Scientist: How does an antibody grip a patch where lysines, arginines and an aspartate sit among greasy side chains and exposed backbone? That is the problem posed by this SCP2 domain-containing protein from a Thermoplasmata archaeon.

The target sequence is MTVEEELALLVDRFNRRAETNPAVSDELSDLERTIRLRLTDEGTYAVDLRGGRLGGLRTSATGPADITITTDVATFHGLVRKDLGPMKAIFSQKLKIEGSLDDKLLFRRLL

The starting antibody Fv is VH: EVQLVESGGGLVQPGGSLRLSCAASGYTFTNYDTHWVRQAPGKGLEWVGYNYAKNNYINYNEKFKGRFTISSDKSKNTAYLQMNSLRAEDTAVYYCSRDGVSPDQDYWGQGTLVTVSS VL: DIQMTQSPSSLSASVGDRVTITCRASQAIDEFLAWYQQKPGKAPKLLIYSASKLQTGVPSRFSGSGSGTDFTLTISSLQPEDFATYYCQEGFDAEWTFGQGTKVEIK

Predicted starting complex, target first:
């Protein structure tokens, strides 16, 4: 499965969770964020969080972002498949999150 | 084909030191975490810490900080556990274990026995 | 630090029995829970990872369930080779924590 396909899967999975659990979408409904994913061995992608939903997936993202996640393809695959926990990835230095403290805490909830 | 072999165990007096080795083969050593886990006779498993050789990141169980030092030598595909100021309670089988981004790549050595006794 | 409480500490069972072992985390660890089997004189062997995913080569009579704080290992029909000690282990953060173990003995 390509990175782009896994990102689309992640977006769909999050949006379905938000649809079936309004507490999730309500909690995030006030946030507007551009989230950049930088893969050191592939490329850069972005998605937007708006109204408690993810959208606007794009494969050649440049420009400013509120949250930048830097990792590699193998770590990203492990996170999407839920073989690797996000806290383990962060604390073991396999993943870096740049953003405000609140934005860093948001990352865990998007998986 | 993947193998982890612990060595360096033996009998040591209290206050002594030992260095354990975990020789890795059959894989790219720097792409994986190497964990140390010990088990006292008749007791459960206790995590000691790990090393990620690619960037030399090391994390310890707080219980062992100051007495135990984890390291690795990339050129020898070997992880080390330096144990100082040994006590009788450190008597255990010491295992190394490979951990990666996918748990289905989990491998363990056969362990090496450390006995701390006067 | 995350603490793992495993129960029971031991049990006796017969071949063919359904065996259930539980593990409780002191805080939420999502699905990042593993189960290991250990036989005397051997290294631990991974059975289940990510709470419910079966490791390659592990028989389908083993299954895992749970998320958050409460987790269960089930052996649907106990076989002679399953008499061993079982450990849960959290891998939620940079530290590993093991439960204290459950010894499964022949009745």

Colleague: Every structure and outcome here is computed, so binding is predicted rather than measured. Numbering runs sequentially along each chain, with H: for heavy, L: for light and no prefix for the target.

Scientist: H:Val101 rests against Ala74 and Leu84, and L:Phe32 covers Leu84, Gly85 and Pro86. Would H:Val101Thr/L:Phe32Met be a step backward?

Colleague: Yes, predicted binding worsens, and the mutant has no reliable pose. Adding a hydroxyl and removing a flat ring may both weaken the nonpolar cover over Leu84.

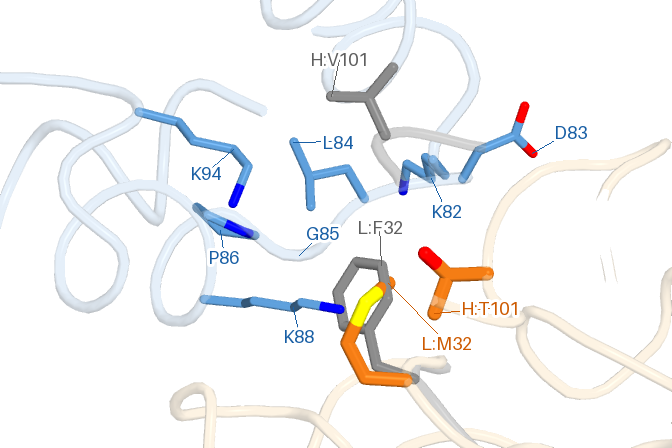
H:Val101Thr/L:Phe32Met is laid onto the earlier pose near Leu84, Gly85 and Pro86, with old side chains gray, new ones orange and target residues blue. These views use one predicted model apiece and draw its polar contacts as dashes; the text goes by what most predictions agree on, which may be fewer bonds.

Scientist: L:Asp30 forms a salt bridge with Arg108, and L:Glu31 with Lys82. Gain, loss or no change from L:Asp30Trp/L:Glu31Tyr?

Colleague: A large predicted loss, with no trustworthy pose. Replacing both acids with bulky rings probably suits this positively charged edge poorly.

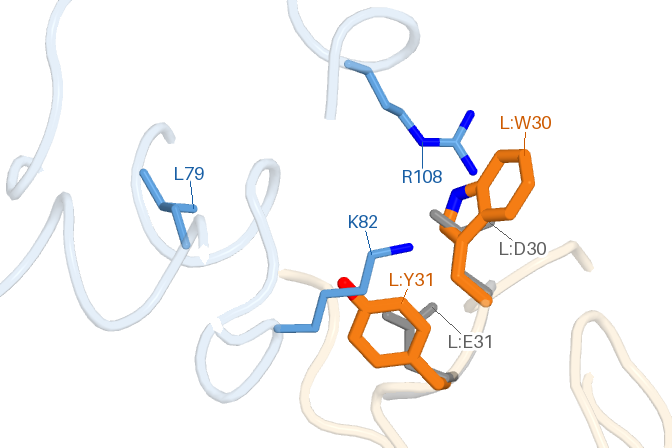
L:Asp30Trp/L:Glu31Tyr is laid onto the earlier pose beside Lys82 and Arg108.

Scientist: H:Ser102 grazes Asp83, H:Pro103 leans on it, and L:Lys53 pairs with it while hydrogen-bonding to the Arg81 backbone. Is the interaction likely to be reinforced by H:Ser102Asn/H:Pro103Ser/L:Lys53Asp?

Colleague: No, likely badly undermined, and the pose is uncertain. An acid facing Asp83 should repel it, and losing proline may loosen the loop, but the effects cannot be separated.

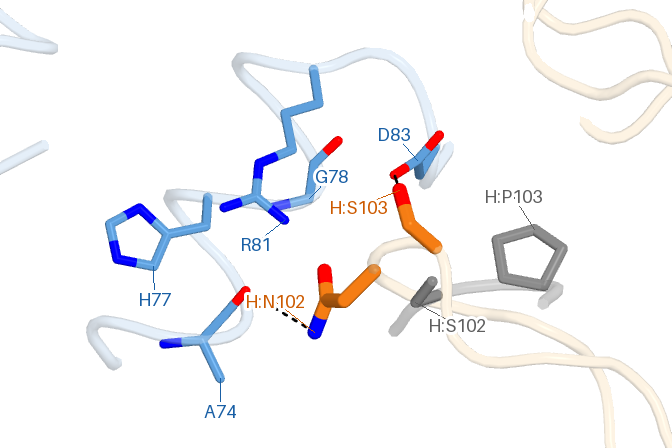
H:Ser102Asn and H:Pro103Ser are shown near Arg81 and Asp83.

Scientist: L:Phe92 touches Met87 and Arg108, and its backbone hydrogen-bonds to that of Lys88. Would L:Phe92Trp set the binder back?

Colleague: No, it is a predicted step forward and becomes the current lead. Tryptophan keeps Met87 and the backbone bond but leaves Arg108, while H:Val101 reaches Thr75. The broader ring may fit the methionine better.

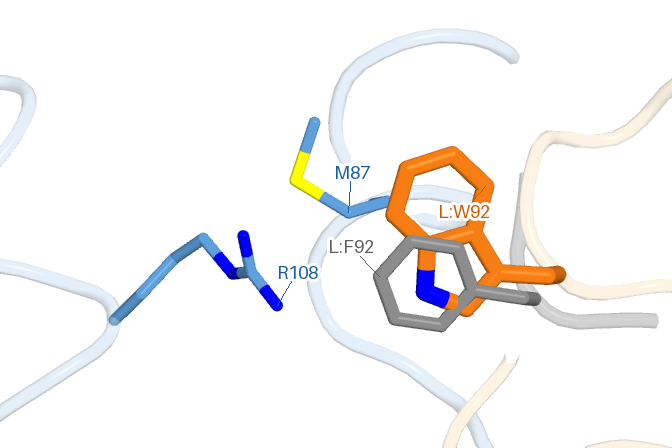
L:Phe92Trp is shown with Met87 and Arg108.

Scientist: In that lead, H:Ser102 has no stable contact and L:Glu31 only brushes Lys82. Gain, loss or no change from H:Ser102Thr/L:Glu31Gln?

Colleague: A predicted gain, so both carry forward. H:Thr102 meets Asp83, and L:Gln31 hydrogen-bonds to the Lys82 backbone. L:Phe32, L:Ser50 and L:Lys53 add contacts with Asp83, though H:Pro103 leaves it and H:Val101 leaves Thr75 and Leu84. Threonine adds a methyl and glutamine a hydrogen-bond donor, and either could help.

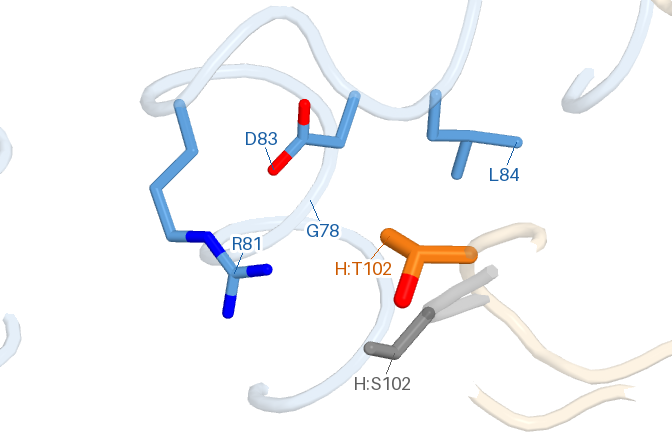
H:Ser102Thr is shown near Arg81, Asp83 and Leu84.

Scientist: H:Tyr57 now lies against Gln93, and L:Phe32 spans Asp83, Leu84 and Gly85. Is H:Tyr57Leu/L:Phe32Tyr likely to strengthen the interaction?

Colleague: Yes, likely strengthened, and this becomes the current lead. L:Tyr32 keeps the same partners, while H:Leu57 touches both Ser92 and Gln93. H:Tyr52 and H:Asn55 also engage Gln93, and L:Lys53 bonds to the Arg81 backbone. Leucine may let its neighbors settle closer, though the new tyrosine could contribute too.

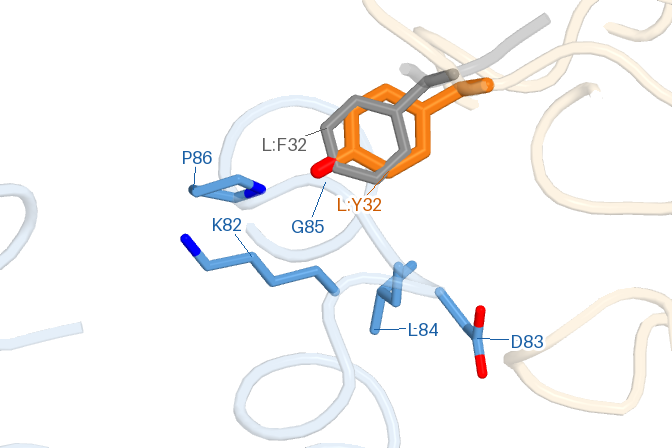
L:Phe32Tyr is shown with Asp83, Leu84 and Gly85.

Scientist: H:Asp33 makes a salt bridge with Lys94, H:Tyr52 flanks Gln93 and Lys94, and H:Val101 contacts Ala74, Thr75 and Leu84. Would H:Asp33Tyr/H:Tyr52Arg/H:Val101Ile be a step backward?

Colleague: Yes, modelled binding weakens. H:Tyr33 touches Ser92 and Lys94 and bonds to the Ser92 backbone, but the salt bridge is gone. H:Arg52 finds no lasting partner, H:Ile101 lacks the Leu84 contact, and H:Asn55 releases Gln93. I suspect the cost lies in removing an acid and adding a base near Lys94.

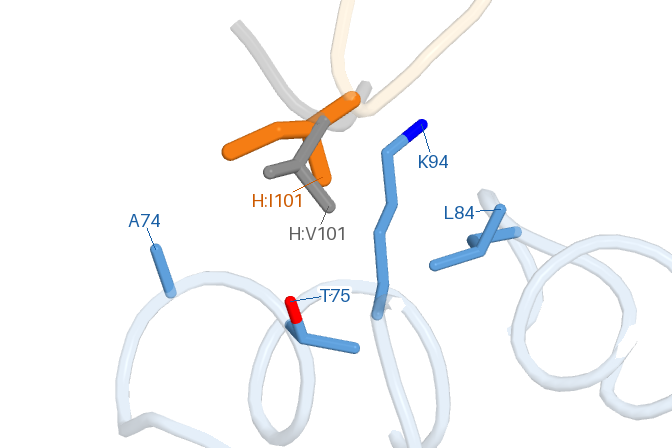
H:Val101Ile is shown among Ala74, Thr75, Leu84 and Lys94.

Scientist: The framework residue L:Tyr49 sits against Asp83. Gain, loss or no change from L:Tyr49Arg?

Colleague: A large predicted loss, even though arginine forms a salt bridge with Asp83. H:Tyr52 and H:Asn55 lose Gln93, H:Leu57 loses Ser92, and H:Tyr52 bonds to Asp72 instead. With L:Lys53 already serving Asp83, another cation may add little while shifting the whole fit.

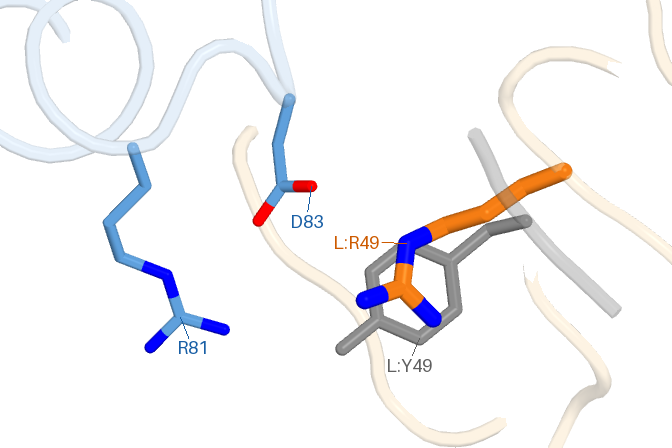
L:Tyr49Arg is shown with Arg81 and Asp83.

Scientist: H:Tyr50 skims Phe91 and Ser92, and L:Tyr32 covers Asp83 through Gly85. Is H:Tyr50Leu/L:Tyr32Trp likely to reinforce the interaction?

Colleague: No, likely to undermine it. H:Leu50 holds nothing steadily, and L:Trp32 trades Asp83 for Lys82 and Pro86. Other contacts appear, but H:Tyr52 and H:Asn55 again lose Gln93. Either change in size might tilt the binder.

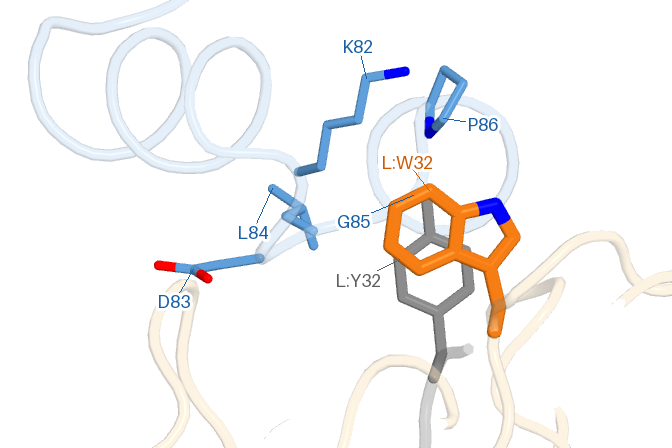
L:Tyr32Trp is shown along Lys82 through Pro86.

Scientist: H:Asn55 hydrogen-bonds to Gln93, and H:Leu57 nestles against Ser92 and Gln93. Would H:Asn55Tyr/H:Leu57Phe move us backward?

Colleague: Yes, predicted binding falls sharply. H:Tyr55 hardly reaches Gln93, and H:Phe57 keeps Gln93 but not Ser92. The rings seem to fit this turn poorly, and the hydrogen bond is lost.

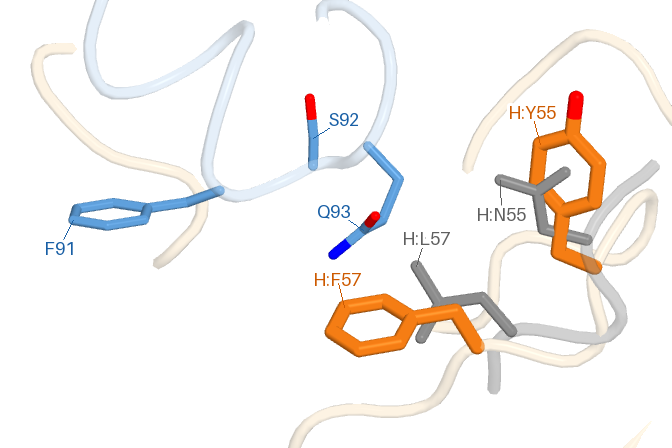
H:Asn55Tyr/H:Leu57Phe is shown with Phe91, Ser92 and Gln93.

Scientist: Take that same leucine against Ser92 and Gln93. Gain, loss or no change from H:Leu57Val alone?

Colleague: A predicted loss. Valine reaches only Gln93, which H:Tyr52 and H:Asn55 let go. It is probably too short to support this corner, and new contacts with Asp83 and Arg108 do not compensate.

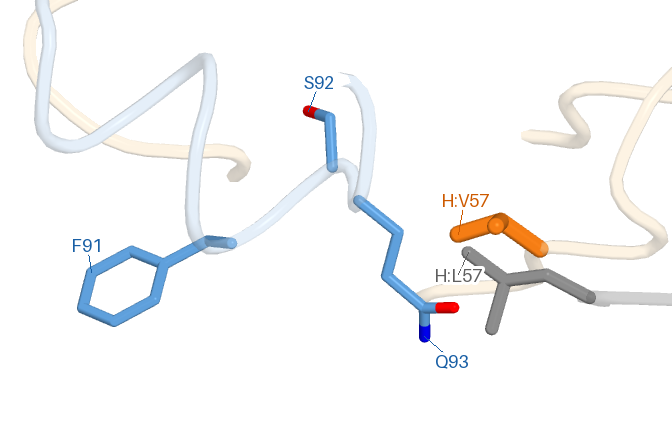
H:Leu57Val is shown beside Ser92 and Gln93.

Scientist: H:Asn31 grazes Lys94, H:Val101 touches Ala74, Thr75 and Leu84, and H:Asp106 has no stable target contact. Is H:Asn31Asp/H:Val101Ile/H:Asp106Ile likely to reinforce the interaction?

Colleague: Yes, likely reinforced, making this the current lead. H:Ile101 exchanges Leu84 for Lys94, and H:Pro103 returns to Asp83, though L:Lys53 loses its Arg81 bond. H:Asp31 still only grazes Lys94, and H:Ile106 stays clear of the target. Extra packing or an acid near the lysine may help, but isoleucine also appeared in a weaker mutant, so credit is unclear.

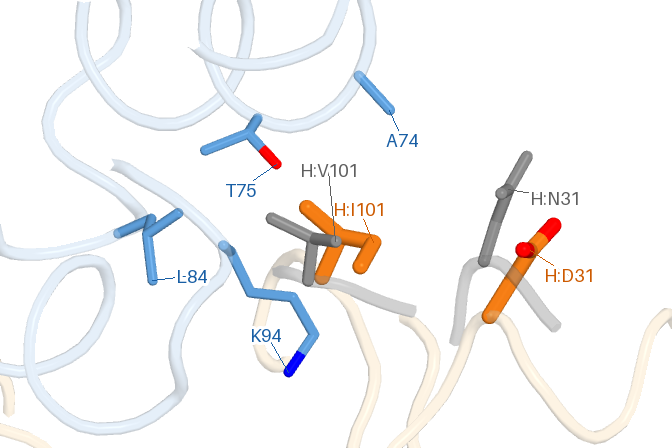
H:Val101Ile and H:Asn31Asp are shown with Ala74, Thr75, Leu84 and Lys94.

Scientist: H:Tyr52 lies along Gln93 and Lys94, while L:Asp30 just brushes Arg108. Would H:Tyr52Trp/L:Asp30Lys be a step backward?

Colleague: Yes, expected binding worsens. Tryptophan keeps both partners, and lysine only skims Leu111. The contacts explain little, though a positive charge near Arg108 may be unwelcome.

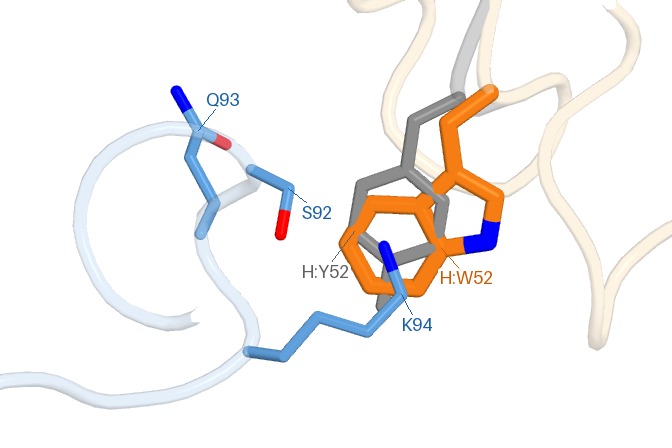
H:Tyr52Trp is shown with Ser92, Gln93 and Lys94.

Scientist: H:Leu57 still contacts Ser92 and Gln93. Gain, loss or no change from H:Leu57Ser?

Colleague: A large predicted loss. Serine hydrogen-bonds to Gln93, but the leucine's packing is gone and H:Tyr52 slips off Gln93. As with valine, filling the space seems to matter, and a hydrogen bond is no substitute.

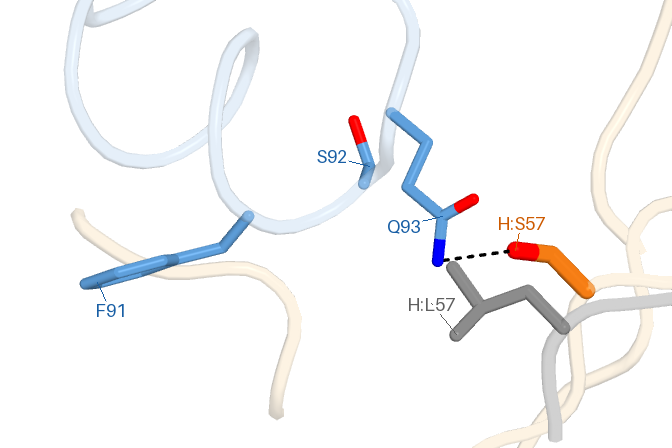
H:Leu57Ser is shown near Phe91, Ser92 and Gln93.

Scientist: H:Asp99 forms a salt bridge with Lys88, and L:Asp93 rests on Phe91. Is H:Asp99Ala/L:Asp93Tyr likely to strengthen the interaction?

Colleague: No, likely to weaken it. L:Tyr93 touches Met87 as well as Phe91, L:Tyr32 gains Pro86 and L:Trp92 gains Arg108, but alanine makes no steady contact. Losing the Lys88 bridge plausibly outweighs the added packing.

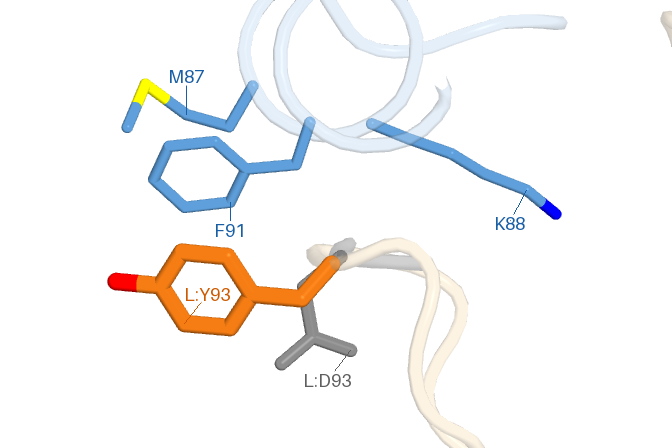
L:Asp93Tyr is shown with Met87, Lys88 and Phe91.

Scientist: Which design comes out best overall?

Colleague: The current lead, which has a confidently modelled interface and is predicted to bind far better than the start. It carries H:Asn31Asp/H:Tyr57Leu/H:Val101Ile/H:Ser102Thr/H:Asp106Ile and L:Glu31Gln/L:Phe32Tyr/L:Phe92Trp.

Its sequence is VH: EVQLVESGGGLVQPGGSLRLSCAASGYTFTDYDTHWVRQAPGKGLEWVGYNYAKNNLINYNEKFKGRFTISSDKSKNTAYLQMNSLRAEDTAVYYCSRDGITPDQIYWGQGTLVTVSS VL: DIQMTQSPSSLSASVGDRVTITCRASQAIDQYLAWYQQKPGKAPKLLIYSASKLQTGVPSRFSGSGSGTDFTLTISSLQPEDFATYYCQEGWDAEWTFGQGTKVEIK

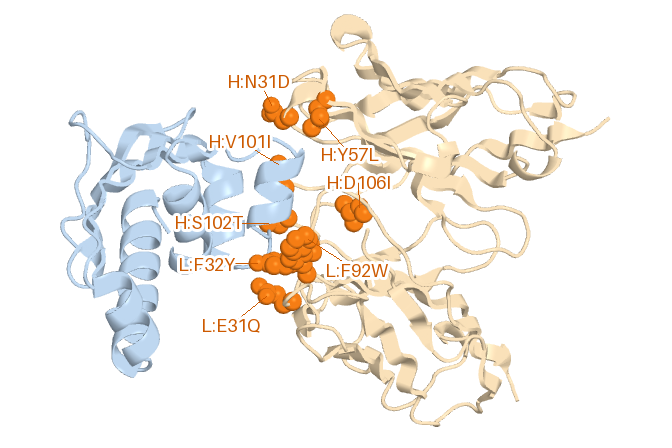
The whole final complex shows the target in pale blue, the binder in pale orange and side chains differing from the start as orange spheres.

Scientist: So what does this target want from a binder?

Colleague: The predictions favor acids at H:33 and H:99 facing Lys94 and Lys88, and a lysine at L:53 facing Asp83, which L:Tyr49, L:Ser50, H:Thr102 and H:Pro103 also surround. They favor tryptophan at L:92 on Met87, tyrosine at L:32 over Leu84 and Gly85, glutamine at L:31 for the Lys82 backbone, and a branched nonpolar residue at H:101 by Ala74 and Thr75. Around Ser92 and Gln93, they prefer leucine at H:57 alongside H:Tyr52 and H:Asn55.

The clearest things to avoid are shrinking H:Leu57 and putting arginine at L:49. Less certainly, since those changes came in groups, avoid removing the paired acids, placing like charges together, or putting rings at H:55 and H:57.